# Fitting a minibinder to a Streptomyces cobalamin-dependent protein

The surface this binder covers has a hydrophobic patch between a helix and a sheet, an exposed strand edge, and a neighbouring helix flanked by loops. It belongs to a cobalamin-dependent protein from Streptomyces, and the sequence shown may be just one domain. The 86-residue binder lays its first helix across the patch and pairs its first strand with the exposed edge.

Target: MKILLSGTASDSHTWNLVYLGLFLEERGHDIVALGPCVSPRLLTAACRRHAPDAVVLSSVNGHGYRDALAAVRALRAEPGLGALPVAVGGKLGTA

Starting binder: QSLLEDILRAFFYQGIDEDITSFGYASGPRRAVPLRYENGEFTPFPPPNVESEEELEEAAAAEPDEDIVELANRVAREAREELRNQ

Computed backbone of the complex, before any changes:
């Protein structure tokens, strides 16, 4: 499967993205890695260009829920991307 | 081999420490269903740090996908067993 892997807009961490990319490649997936600090606009543009089967977002800075919500909203509003599966994980926020 | 299973394992193995690992999943045209890993289980929960009234209404209106919650918990149990056998 083709997976677009991205950090979130406010998060500059990369170790989490490197780990996820290697793990998923080992399982036979093709990874399009966008790196950290990706805005919703950059994310939607990359999804149109690469046409992935799924999006994986990761954040470990504690603001990941808000950033991911904005990213998912942008994808759902973009023509042709509204059904794209999105998984978000990491340390997205504390209780 | 399921794509979603591979993704869940990746997050679980990355986040296995004393910290709480959080997952959110949005499948197809549906809204995101945030899950939190706590006390050995993934459970649906309201997203933290939601400040806008619009975001709160969306979170409250979201319905958990029972298949995703069950899948996430099965994968977590399998991954924990894999780690114990290493």

All structures and binding effects here are computed, not measured. Every mutation is in the binder, and each design is built from, and compared with, the best design so far.

## The paired strand and the first helix

A26->H with E58->R is predicted to have little effect on binding. Binder A26 makes backbone hydrogen bonds with target V86 and R76, while the histidine only grazes target A83. Binder G28 also loses its bond to target R76, and position 58 trades a salt bridge with target R73 for a like charge. The contacts don't explain why this costs so little. Neither mutation is kept.

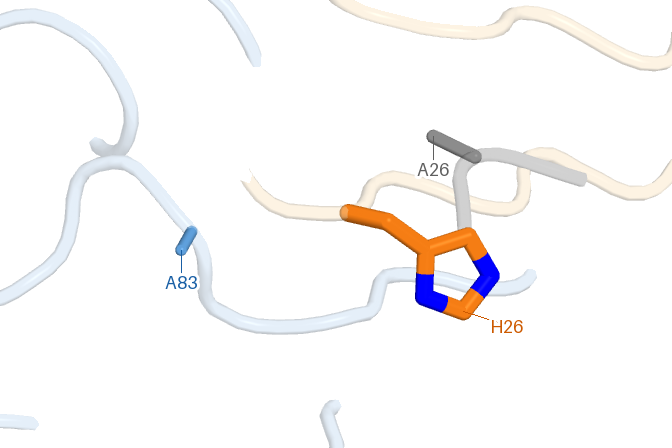
A26->H near target A83, with the old side chain overlaid in gray, the new one in orange and the target in blue. Each close-up shows one of several predicted models, with close polar atoms joined by dashes; a bond that most other predictions lack is treated as absent in the text.

If Q14->H and Y25->W are engineered in, the target is expected to find the binder an essentially unchanged partner. The histidine stays against target N16 and Y19, but gives up the glutamine's contacts with target W15 and L20 and its hydrogen bond to the N16 backbone. The tryptophan adds target P85 to the tyrosine's V86 and A87. Loss and gain may cancel, and the starting design stays.

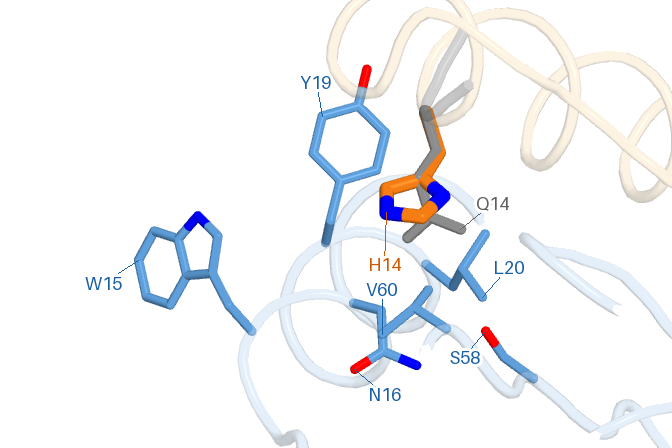
Q14->H among target W15, N16, Y19 and L20.

The I20->H variant's predicted affinity is roughly maintained. The isoleucine only brushes target K91, and the histidine finds no lasting partner, so this loop side chain probably contributes little. Binder Q14 also loses its hydrogen bond to target N16, at no evident cost. The mutation is dropped.

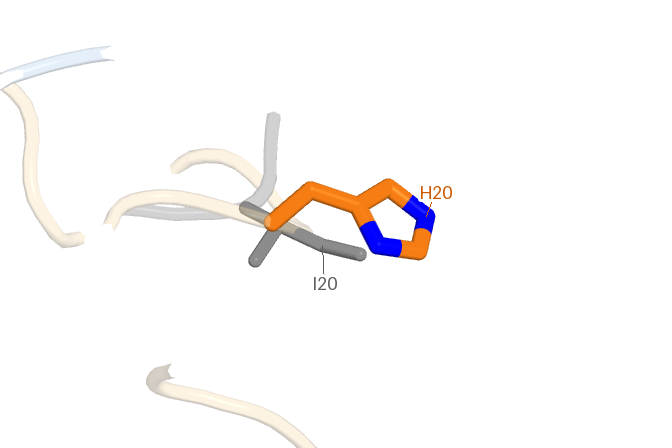
I20->H, with no target residue close enough to draw.

## Hydrophobic contacts and the rim

I7->V with P34->K leaves modelled binding about where it was. Valine, one carbon smaller, only skims target V56 and A87, where isoleucine sits snugly. Lysine retains the proline's contact with target Y65, presumably through its aliphatic stem. A few other contacts fall away, and neither mutation is kept.

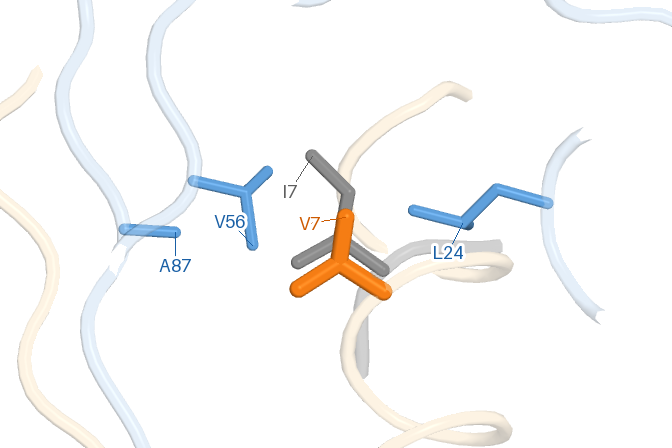
I7->V beside target L24, V56 and A87.

With R36->F and P47->F built in, the target should see much the same partner, according to the prediction. Position 36 has no sustained target contact either way, and position 47 loses the proline's contact with target Y65. An aromatic ring probably offers little unless it reaches a surface to cover. Both are dropped.

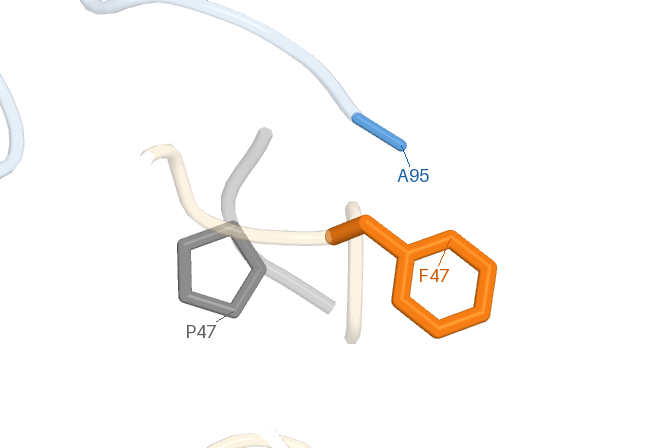
P47->F near target A95, with the old binder overlaid on the new pose.

The computed affinity of the L3->Y, G28->N variant holds about steady. Tyrosine keeps the leucine's contact with target M1 and exchanges target I3 for A54, so this end of the helix seems to accept another large, mostly nonpolar side chain. The asparagine loses the glycine's backbone bond to target R76. Neither is carried forward.

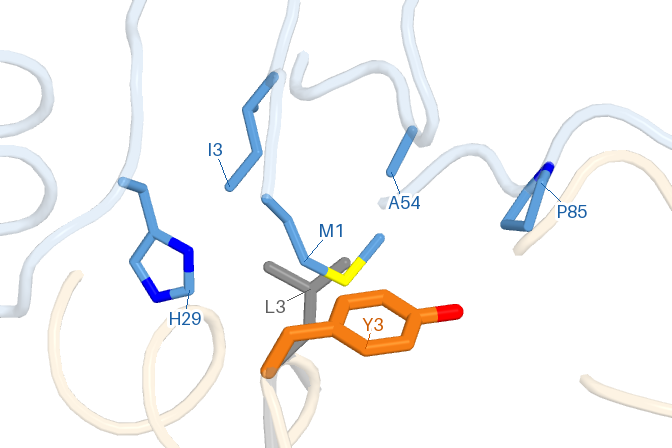
L3->Y among target M1, I3 and A54.

Y25->I with E58->A makes no clear difference to predicted binding. Isoleucine keeps target A87 but lets go of V86, and alanine removes the salt bridge to target R73. That bridge has now been both opposed and deleted without an evident penalty, which suggests it is dispensable, though companion mutations could mask a cost. The starting design remains the best so far.

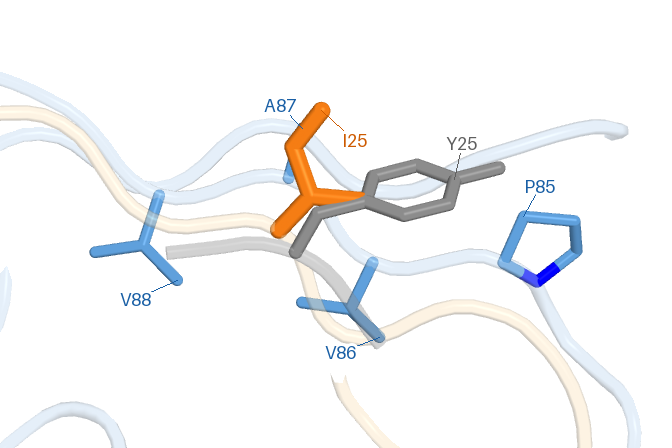
Y25->I along target P85, V86, A87 and V88.

## Around target Y65 and G90

Engineer in S22->T and P34->F, and the target is predicted to find the binder a tighter partner. Threonine preserves the serine's backbone pairing with target G90 and its contact with L92, and also reaches target Y65. Phenylalanine extends the proline's contact with target Y65 to L69. Both plausibly bury more nonpolar surface, but their shares can't be separated. Both are carried forward.

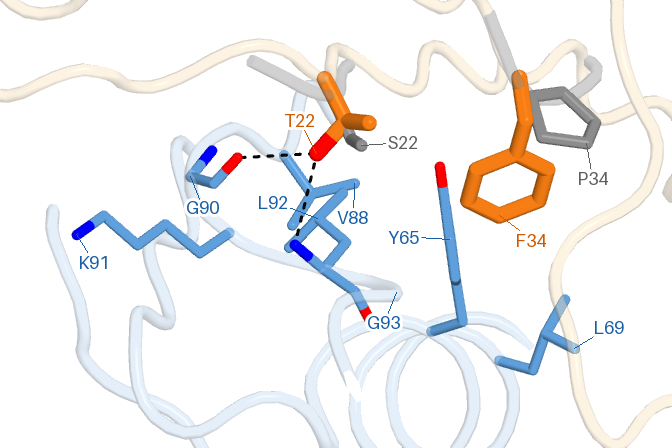
S22->T and P34->F with target Y65, L69, G90 and L92.

Predicted affinity increases in the T21->L, P48->E variant. Leucine settles against target G90, which the threonine hardly reaches; glycine has no side chain, leaving room for a larger neighbour. The glutamate gives up the proline's contacts with target Y65 and G93. Elsewhere binder I7 gains contact with target A87 while other contacts lapse, so the cause of the gain is unclear. This becomes the best design so far.

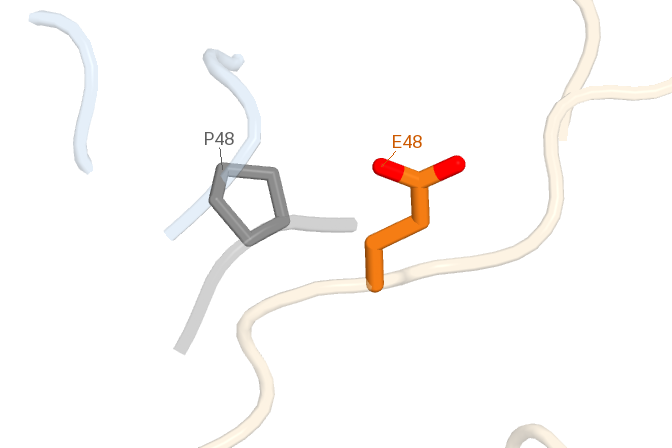
P48->E, with the old binder overlaid on the new pose and no target residue close enough to draw.

E51->K has no appreciable effect on computed binding. The glutamate is only marginally in contact with target R66, and the lysine has no stable partner. Charge probably matters little this far out on the rim, and the glutamate stays.

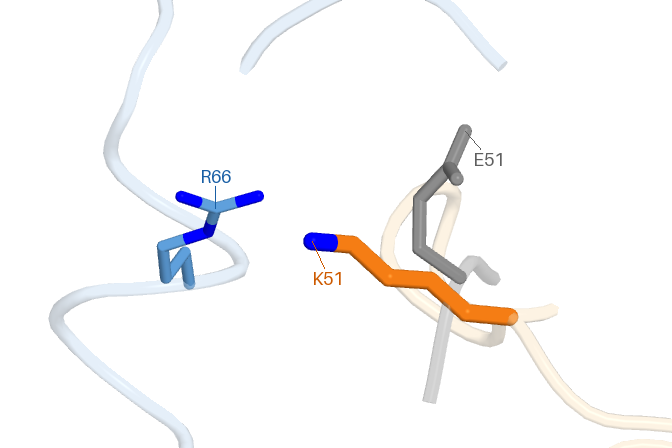
E51->K near target R66, with the old binder overlaid on the new pose.

## The first helix and the loops

If L3->K and S27->A go in, the target is expected to find the binder a looser partner. Lysine retains target M1 but loses I3, and binder I7 comes away from target A87. Position 27 merely trades a glancing contact with target P85 for one with R76. Since tyrosine at position 3 also loses target I3 with no evident penalty, a charge beside the hydrophobic patch is the likelier problem, although it isn't tested alone. Both are discarded.

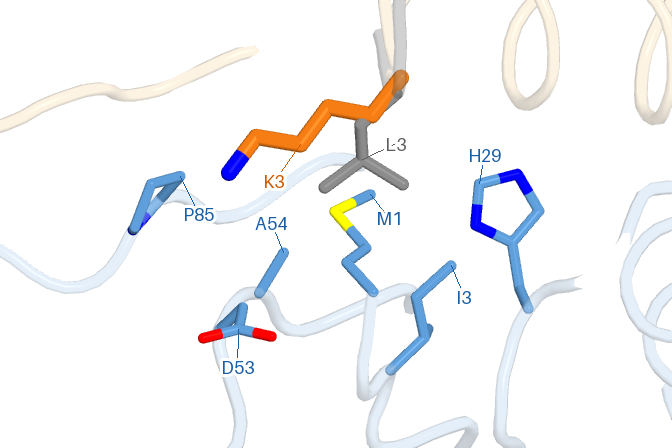
L3->K near target M1, I3 and A54.

The F45->W variant's modelled affinity rises. Phenylalanine rests against target T94, whereas the larger indole spans target Y65, L92 and G93. Binder T22 also gains hydrogen bonds to the backbone of target G90 and L92. This lone mutation earns the credit, probably by filling the space between the target's helix and loop and steadying that loop. It is carried forward.

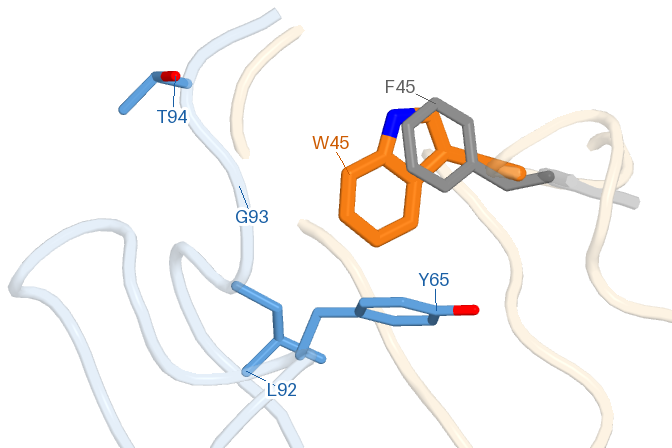
F45->W against target Y65, L92, G93 and T94.

G28->N, now on its own, is predicted to leave binding about the same. The glycine's backbone bond to target R76 gives way to contacts with target G82 and A83. It looks like an even exchange, and the glycine stays.

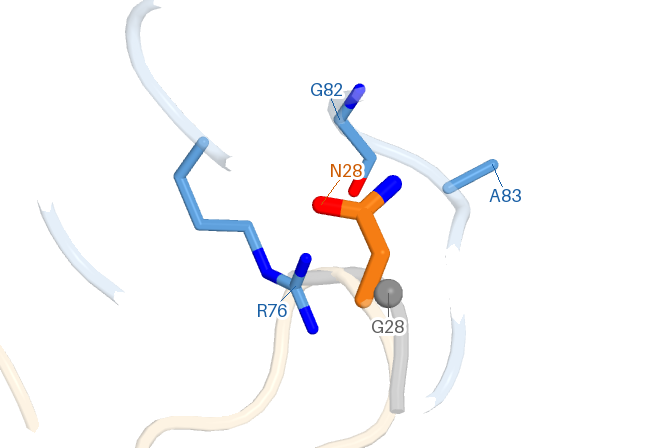
G28->N near target R76, G82 and A83.

Put D6->N and A26->P into this binder, and the prediction is that the target gets a looser partner. Asparagine keeps the aspartate's contact with target R27 and its hydrogen bond to H29, though it lacks the charge. Proline has no backbone NH to donate, and position 26 loses its bonds to target V86 and R76 and its contact with V72. The binder moves on the target, and its T22 unpairs from target G90.

Histidine at position 26 also loses the local bonds without a clear penalty, so this wider disruption may be what hurts. Proline is the main suspect, but is not isolated. Neither mutation is kept.

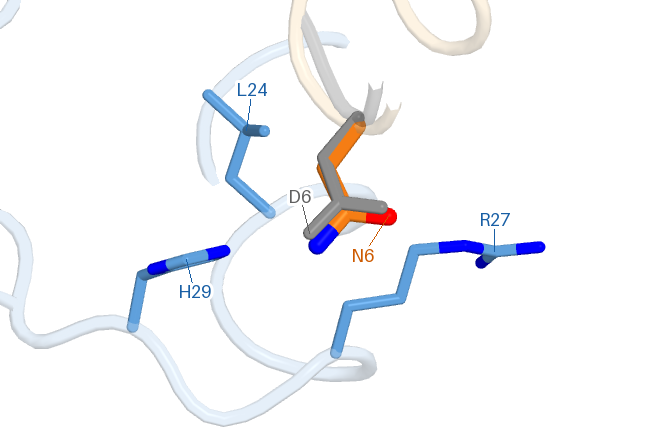
D6->N beside target L24, R27 and H29.

For the G15->N, A32->I variant, predicted affinity goes up. Position 15 makes no persistent target contact before or after. Isoleucine reaches target V72, which the alanine does not, a natural match between branched hydrophobic side chains. That may outweigh the contacts lost around binder Y13, I16 and I20, though an indirect effect of the asparagine is possible. Both are carried forward.

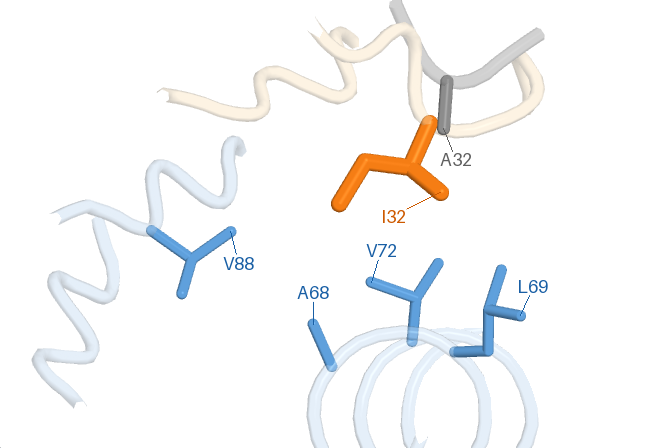
A32->I beside target A68, L69, V72 and V88.

A79->V does little to predicted binding. Neither side chain engages the target from the binder's third helix, and nothing more than a small reshuffling of contacts around target Y65 and A68 follows. The alanine stays.

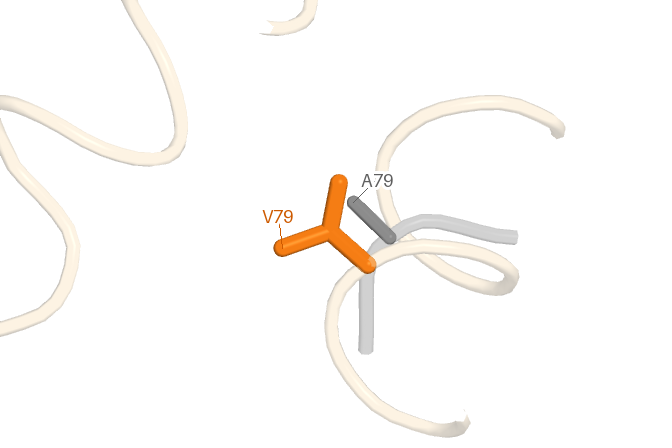
A79->V, with no target residue close enough to draw.

## What this target wants from a binder

The best design overall carries G15->N, T21->L, S22->T, A32->I, P34->F, F45->W and P48->E. It is predicted to bind far better than the start, with a confidently modelled interface.

Final binder: QSLLEDILRAFFYQNIDEDILTFGYASGPRRIVFLRYENGEFTPWPPENVESEEELEEAAAAEPDEDIVELANRVAREAREELRNQ

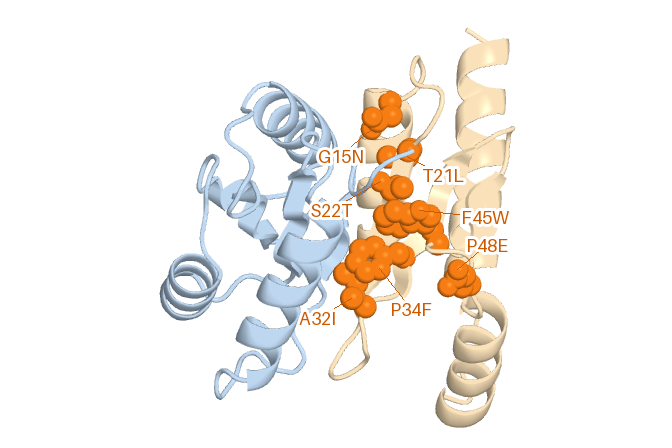
The final complex, with the target in pale blue, the binder in pale orange and the side chains that differ from the start as orange spheres.

The predictions favor a first helix with a nonpolar face. Binder L3, I7, A10 and F11 cover the patch formed by target I3, L20, L24, V56, A87 and V88, while polar D6 and Q14 bond to target H29 and the N16 backbone. Positions 10 and 11 are never varied, so their role rests on contacts alone.

They also favor an intact strand, with binder positions 22, 24 and 26 paired to target G90, V88 and V86. Threonine suits position 22, where it also bonds to the target's loop, and leucine fits at 21.

The predicted gains mostly accompany larger hydrophobic side chains near target Y65, L69, V72 and L92: isoleucine at binder position 32, phenylalanine at 34 and, with the clearest evidence, tryptophan at 45. The modelling argues against proline in the paired strand and lysine at position 3, though each comes with a second mutation. It offers little reward for changing rim charges or adding bulk that never reaches the target.